Mutations in a minibinder against a helix-turn-helix domain-containing protein

The target is a helix-turn-helix domain-containing protein with the sequence: MLDSRPPAFPATPSPRRCIISGERRQRSAPPQGRSDVITFPSLSSLAAVLCDENRELLRTLHKLQPRSLTELSGICGRKVPSLSRTLRLMEGYGLVELRRVGARVRPLALVTTFVVVLD

The starting minibinder has the sequence: SDEEEEIAFIEFMSQNFSEEIADIIDKYVNKAMKEFKKNPKKYKKIFKKYRKKIRKELEKKYDEKEIKNTIKGFKYVFRMDAKEALQ

The predicted pose of the binder on its target:
């Protein structure tokens, strides 16, 4: 019997491009239609969203595929309310999908590697 | 709105429930939904029936705060699933 586990939906093989585009154009990242590019309104927002902790969180989501925010909390040692706020911010940028499965919220990483283009 | 309710649910459920409690909510939502699909007009009667069953199961191990939170979680999940079934 071959392992028939489908490929993980949340990750792509290629890095995502991160660019800075002023707030005058769009205030939030598009959902997932343009998966090649992630637009931030400022360098400060990019740095806040893609900080070391958040990139490690994305790698953890991709590698361990937790079934709930409670399980993720136990893995990474961060409190669930903090994780929820961070993950929702990341969902707004198209980095994460939060999917309701019954009484649980399952976080799915949509991207794990990045290329930042400045100027 | 439905999106605001789902966001509030995600935050509420994320802050309040162990894996054991989430399983219990899912179990009773599944049972409630089987009855709801047969007779959607009895939604409130079905909710009250399973609210009572949840309390009876949990009172052996959980305090009143956890029981009330679990019932609130059941209410959210049942309401969202019932809405989806009617669409």
């Amino acid at each position: 019997m071959l392992d028939s586990r489908p490929p993980a939906f949340p990750a792509t093989p290629s890095p995502r491009r991160c660019i800075i585009s002023g707030e005058r154009r769009q205030r939030s990242a598009p959902p997932q239609g343009r998966s090649d590019v992630i637009t931030f309104p400022s360098l400060s927002s990019l740095a806040a969203v893609l900080c070391d902790e958040n990139r490690e969180l994305l790698r953890t989501l991709h590698k361990l595929q937790p079934r709930s925010l409670t399980e993720l909390s136990g893995i990474c040692g961060r409190k669930v309310p903090s994780l929820s706020r961070t993950l929702r911010l990341m969902e707004g940028y198209g980095l994460v999908e939060l999917r309701r499965v019954g009484a649980r919220v399952r976080p799915l990483a949509l991207v794990t590697t990045f290329v930042v283009v400045l100027d | 709105s439905d999106e605001e309710e789902e966001i509030a649910f995600i935050e509420f459920m994320s802050q309040n429930f162990s894996e054991e409690i989430a399983d219990i909510i899912d179990k009773y939502v599944n049972k409630a939904m089987k009855e709801f699909k047969k007779n959607p007009k009895k939604y409130k009667k079905i909710f009250k029936k399973y609210r009572k069953k949840i309390r009876k199961e949990l009172e052996k191990k959980y305090d009143e705060k956890e029981i009330k939170n679990t019932i609130k979680g059941f209410k959210y999940v049942f309401r969202m699933d019932a809405k989806e079934a009617l669409q």

All structures and outcomes described here are predicted by a model, and none has been checked by experiment.

The first candidate carries Glu19Gln and Glu84Trp and is a far poorer predicted binder than the starting design. Originally, binder Glu19 in helix 2 hydrogen-bonds to target Ser68 and holds target Arg104 through a backbone hydrogen bond and a salt bridge, while binder Glu84 in helix 4 pairs with target Arg100. The mutant cannot be placed reliably on the target. Removing negative charge opposite these arginines is a plausible cause, although the two mutations cannot be separated.

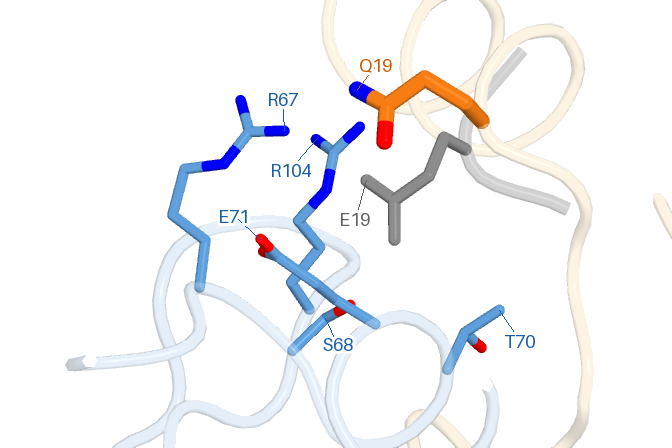
Glu19Gln laid onto the earlier pose, with the old side chain in gray, the new one in orange and target residues, including Ser68 and Arg104, in blue. The close-ups each come from a single predicted structure, whose polar contacts are dashed; the text goes by what most predictions agree on, which may be fewer bonds.

Asp23Met with Ile25Val makes the starting design much less likely to bind, by the model. Both positions lie in binder helix 2, where Asp23 forms a salt bridge with target Arg104 and Ile25 rests against target Ala103. No dependable binding arrangement emerges for this candidate. Methionine cannot replace the charge and valine has a shorter reach than isoleucine, so either mutation could be responsible.

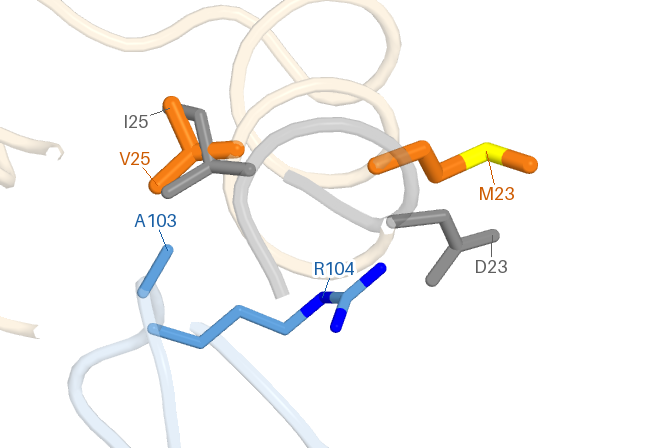
Ile25Val and Asp23Met, shown with target Ala103 and Arg104.

The single mutation Asp81His is inferior by the score to the starting design. Asp81, in binder helix 4, forms a salt bridge with target Arg100, and with histidine there the binder's placement becomes uncertain. Histidine is mostly uncharged at neutral pH, which suggests that the carboxylate helps anchor this helix.

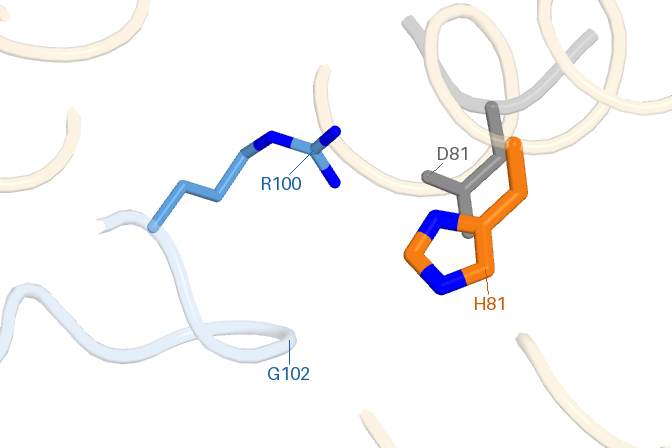
Asp81His, shown with target Arg100 and Gly102.

Ala8Leu and Phe17Trp together give a far better predicted binder, which becomes the best design so far. Binder position 8, in helix 1, has no consistent target contact before or after. In the binder loop, Trp17 keeps the backbone hydrogen bond that Phe17 makes to target Thr70 and adds packing against target Ala103.

The binder also shifts. Its Ile10 now meets target Arg88, and its Phe12 meets target Arg100 and Ala103, while its Val77 leaves target Ala103 and its Met80 and Glu84 leave target Arg100. The larger ring may favor a seating that draws more on helix 1, but a contribution from Leu8 cannot be excluded.

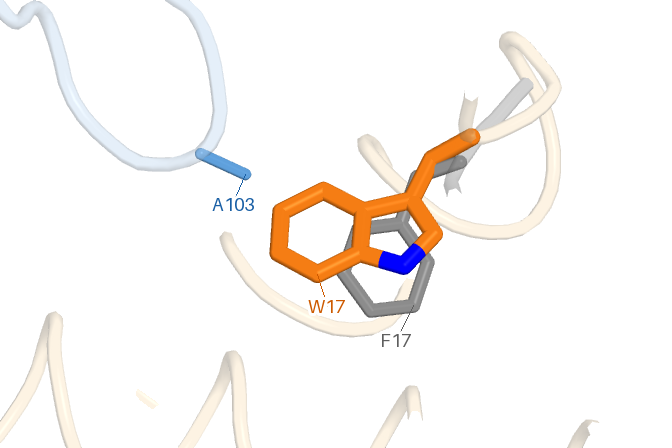
Phe17Trp, shown with target Ala103.

Adding Ala22Leu and Val77Arg to this new design yields a candidate that is far inferior by the score. Beforehand, binder Ala22 in helix 2 lies against target Arg104, and binder Val77 in helix 4 against target Gly102. Afterward, the model finds no convincing complex. A long, positive side chain may be poorly suited to a close approach near target Arg100, though the leucine could also contribute.

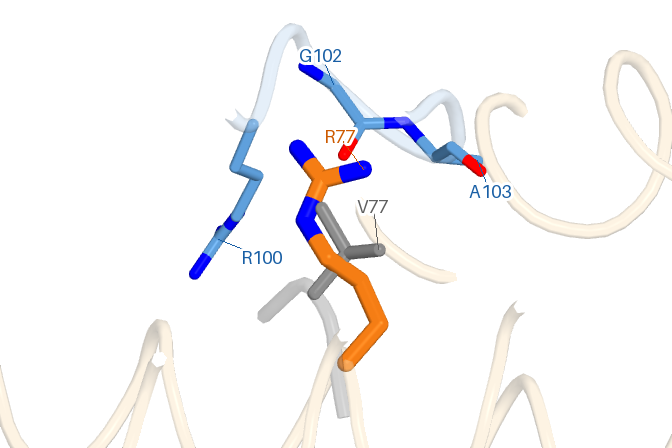
Val77Arg, shown with target Arg100, Gly102 and Ala103.

With Trp17Ile and Asp26Leu, the design is much less likely to bind, by the model, than the best design so far. Binder Trp17 contacts target Thr70 and Ala103, and binder Asp26 in helix 2 both hydrogen-bonds to the backbone of target Ala103 and pairs with target Arg104. The mutant has no well-defined position on the target. Leucine can make neither of the aspartate's polar interactions and isoleucine lacks the broad aromatic ring, so both losses may matter.

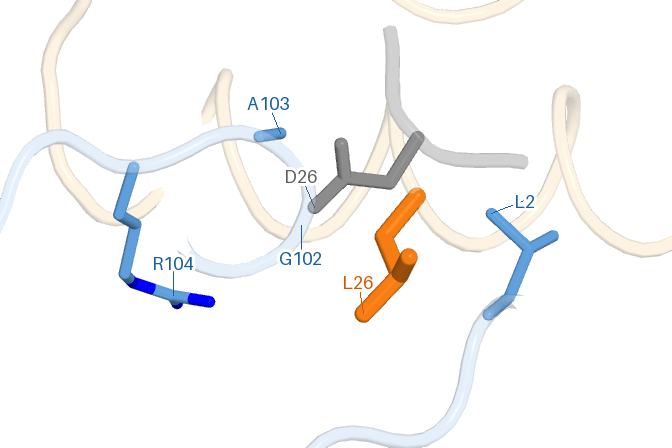
Asp26Leu, shown with target Gly102, Ala103 and Arg104.

Phe9Trp alone is superior by the score and is carried forward. In the best design so far, Phe9 of binder helix 1 touches target Val105. Tryptophan keeps that contact and also reaches target Arg100. The gain probably comes from the larger ring, which can cover the valine while lying against the long arginine side chain.

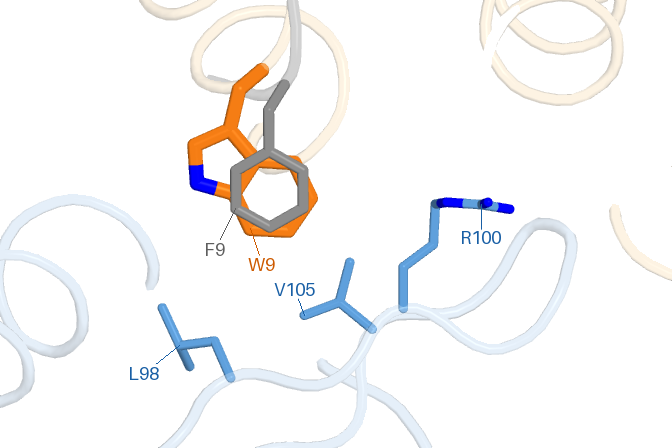
Phe9Trp, shown with target Leu98, Arg100 and Val105.

The next candidate, Ala22Ile with Tyr76Thr, is a poorer predicted binder than the Trp9 design. Binder Ile22 adds target Ala103 to the alanine's contact with target Arg104, whereas Thr76 in binder helix 4 loses the tyrosine's glancing contact with target Arg100. Elsewhere, binder Asp26 and Val77 gain packing on target Ala103, and binder Met80 on target Arg100. However, binder Phe12 separates from target Arg100 and Val105, and binder Met13 from target Leu69. These helix 1 losses may outweigh the gains.

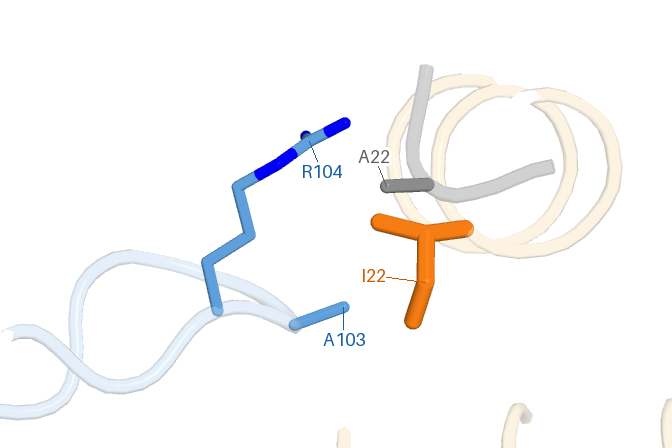
Ala22Ile, shown with target Ala103 and Arg104.

Ala22Gln combined with Tyr50Gln is more likely to bind, by the model, and both mutations enter the best design so far. Binder Gln22 lies against target Ala103 as well as Arg104, while position 50 in binder helix 3 makes no lasting target contact in either form. Hydrogen bonds from binder Asn16 to target Thr70 and from binder Trp17 to the backbone of target Ala103 are lost. A flexible, polar side chain may suit position 22, but its effect is not isolated from that of Tyr50Gln.

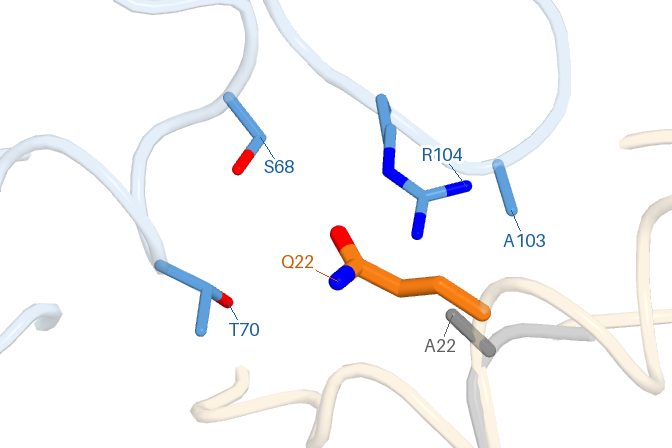
Ala22Gln, shown with target Ser68, Thr70, Ala103 and Arg104.

On this background, Ser14Leu produces a far poorer predicted binder. Ser14 in binder helix 1 hydrogen-bonds to target Ser84, whereas leucine makes no persistent contact with the target. The site appears to call for a small polar group, since leucine removes the hydroxyl and adds bulk without finding new packing.

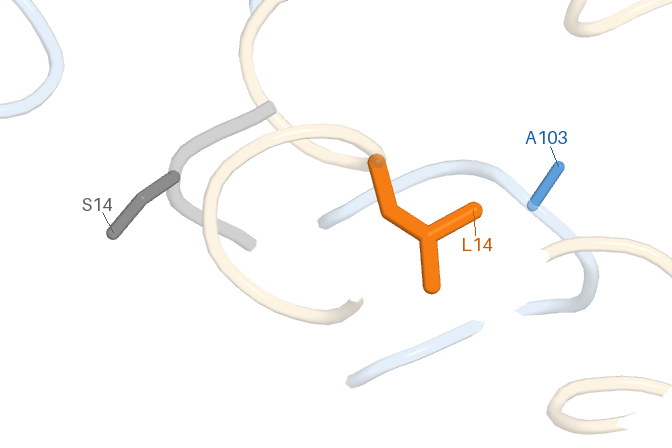
Ser14Leu, with the old binder laid onto the new pose and target Ala103 drawn.

Gln22Met with Glu84Met is about equal by the score, and the best design so far is unchanged. Binder Met22 retains the contacts with target Ala103 and Arg104 and adds target Ser68. Binder Glu84, which by this stage pairs with target Arg100 again, gives way to a methionine with no stable contact. Both mutations may be tolerated, or a gain and a loss may cancel.

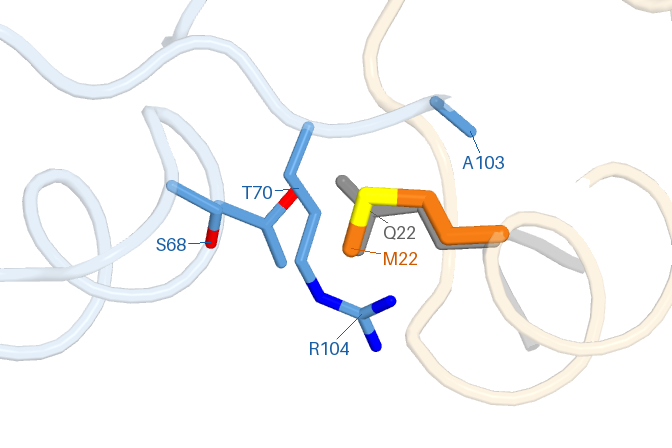
Gln22Met, shown with target Ser68, Thr70, Ala103 and Arg104.

The pair Phe12Ile and Ile25Leu is far inferior by the score. Phe12 in binder helix 1 nestles against target Arg100, Ala103 and Val105, and isoleucine holds none of these contacts. Binder Leu25 still touches target Ala103, as Ile25 does. Loss of the aromatic ring is therefore the likelier cause, although it is not tested alone.

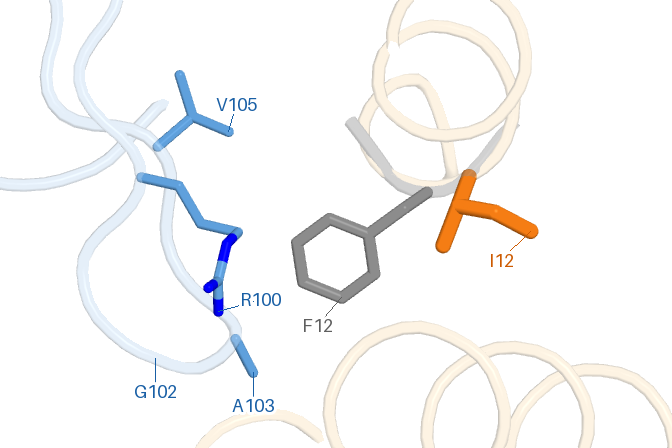
Phe12Ile, shown with target Arg100, Ala103 and Val105.

Glu19Asp and Met80Phe leave the design much less likely to bind, by the model. Binder Asp19 keeps the salt bridge to target Arg104 and adds a backbone hydrogen bond to it, but lacks the glutamate's packing against target Thr70. In binder helix 4, Phe80 leans on target Arg100, which Met80 only grazes, and Val77 regains target Ala103. The hydrogen bond between binder Ser14 and target Ser84 disappears. That loss and the shorter acid may contribute, but the contacts do not clearly explain so large a drop.

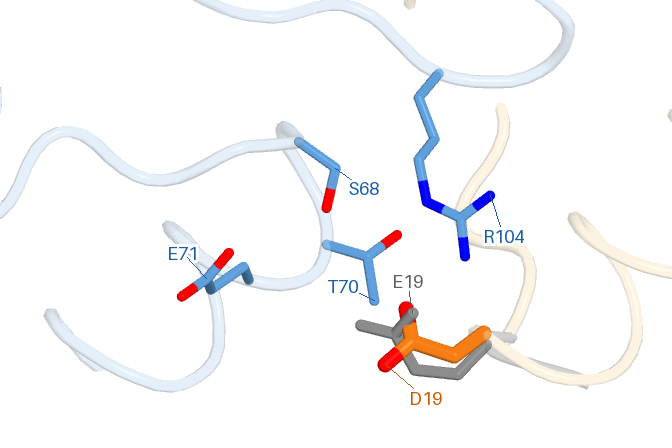
Glu19Asp, shown with target Ser68, Thr70, Glu71 and Arg104.

Glu84Pro by itself gives a comparable predicted binder and is not retained. The salt bridge from binder Glu84 to target Arg100 is lost, and proline supplies no regular contact in its place. This bridge thus seems dispensable. Proline usually disrupts helices, but probably costs little so near the end of the chain.

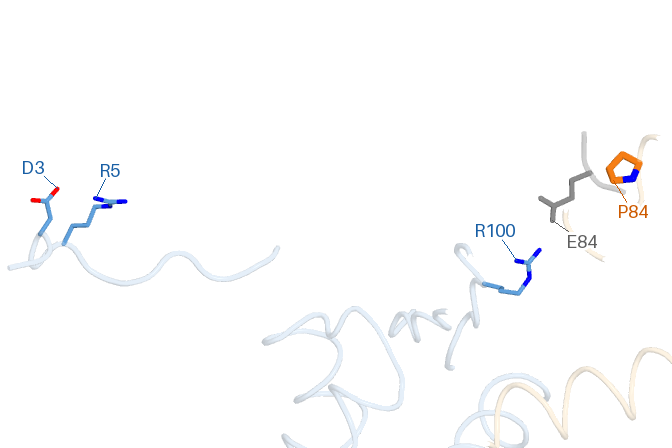
Glu84Pro, shown with target Asp3, Arg5 and Arg100.

A candidate with Ile10Trp and Phe12Met, both in binder helix 1, is a much poorer predicted binder. Trp10 rests on target Arg88 just as Ile10 does, but Met12 loses the phenylalanine's hold on target Arg100, Ala103 and Val105. Binder Met13 also leaves target Arg88, while binder Gln22 gains a hydrogen bond to target Thr70 and binder Val77 reaches target Ala103. The result again suggests that hydrophobic character alone cannot replace the ring at position 12.

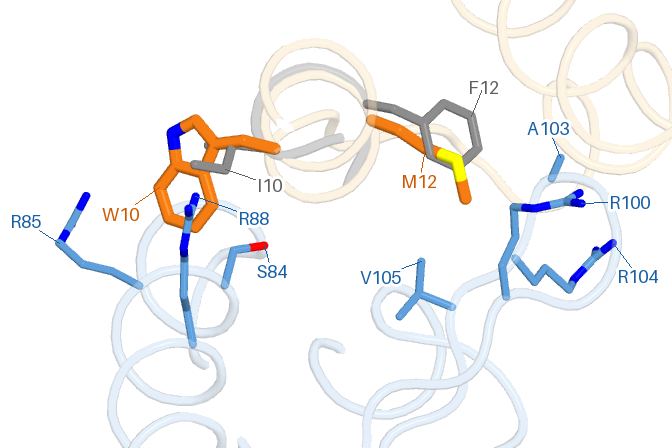
Phe12Met and Ile10Trp, shown with target Arg88, Arg100, Ala103 and Val105.

Introducing Gln15Glu and Gln22Phe makes the design far inferior by the score. In the binder loop, Gln15 only brushes target Val80, whereas Glu15 sits against target Val80 and Pro81. Binder Phe22 adds target Thr70 to the glutamine's contacts. The binder moves, bringing its Glu11 to target Leu69, Ser84 and Val105, but taking its Trp9 off target Arg100 and Val105 and its Ile10 off target Arg88. The new contacts apparently fail to repay this lost packing.

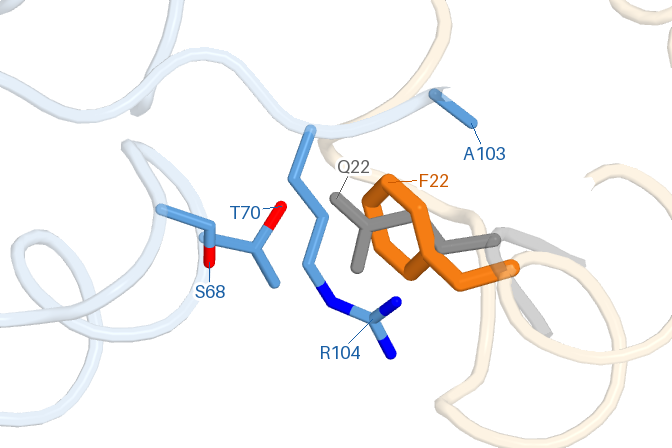
Gln22Phe, shown with target Ser68, Thr70, Ala103 and Arg104.

With Gln15Val and Glu84Arg, the candidate is about as likely to bind, by the model, as the best design so far, and neither mutation is kept. Binder Val15, like the glutamine, makes only marginal contact with target Val80. Binder Arg84 loses the salt bridge to target Arg100 and finds no steady partner. Tolerance of even a charge reversal supports a peripheral role for position 84.

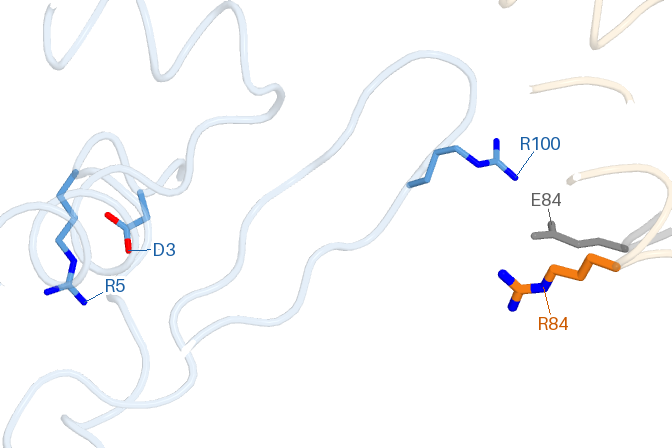
Glu84Arg, shown with target Asp3, Arg5 and Arg100.

The best design overall carries Ala8Leu, Phe9Trp, Phe17Trp, Ala22Gln and Tyr50Gln. It is a far better predicted binder than the starting design, and its interface is modelled with confidence. Its sequence is: SDEEEEILWIEFMSQNWSEEIQDIIDKYVNKAMKEFKKNPKKYKKIFKKQRKKIRKELEKKYDEKEIKNTIKGFKYVFRMDAKEALQ

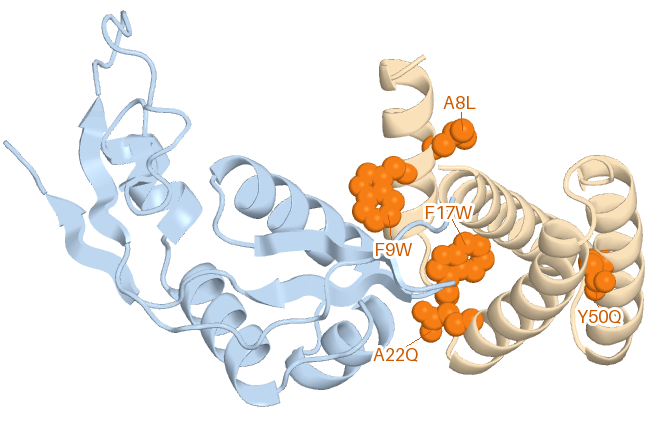
The final complex, with the target in pale blue, the binder in pale orange and side chains that differ from the start as orange spheres.

The predictions favor a binder whose helix 1 lays aromatic side chains across target Arg100 and Val105, with tryptophan at position 9 and phenylalanine at 12. Alongside them, binder Ile10 and Met13 cover target Arg88, and a small polar residue, binder Ser14, hydrogen-bonds to target Ser84. Tryptophan is favored at binder position 17, whose backbone hydrogen bond to target Thr70 persists, although it is introduced only together with Leu8.

The predictions also favor acids opposite the target's arginines: binder Glu19, Asp23 and Asp26 around target Arg104, and binder Asp81 at target Arg100. Of these, only Asp81 is tested alone. Binder Ile25 and Val77 supply nonpolar packing at target Ala103 and Gly102, respectively, and binder position 22 appears to suit a flexible, unbranched residue such as glutamine or methionine. Binder position 84 tolerates varied side chains in the final design, and position 15 accepts valine. The changes to avoid, by the model, are replacing the ring at position 12 with a nonaromatic side chain, putting a bulky nonpolar residue at 14, neutralizing the central acids, and adding local contacts at the expense of helix 1 packing.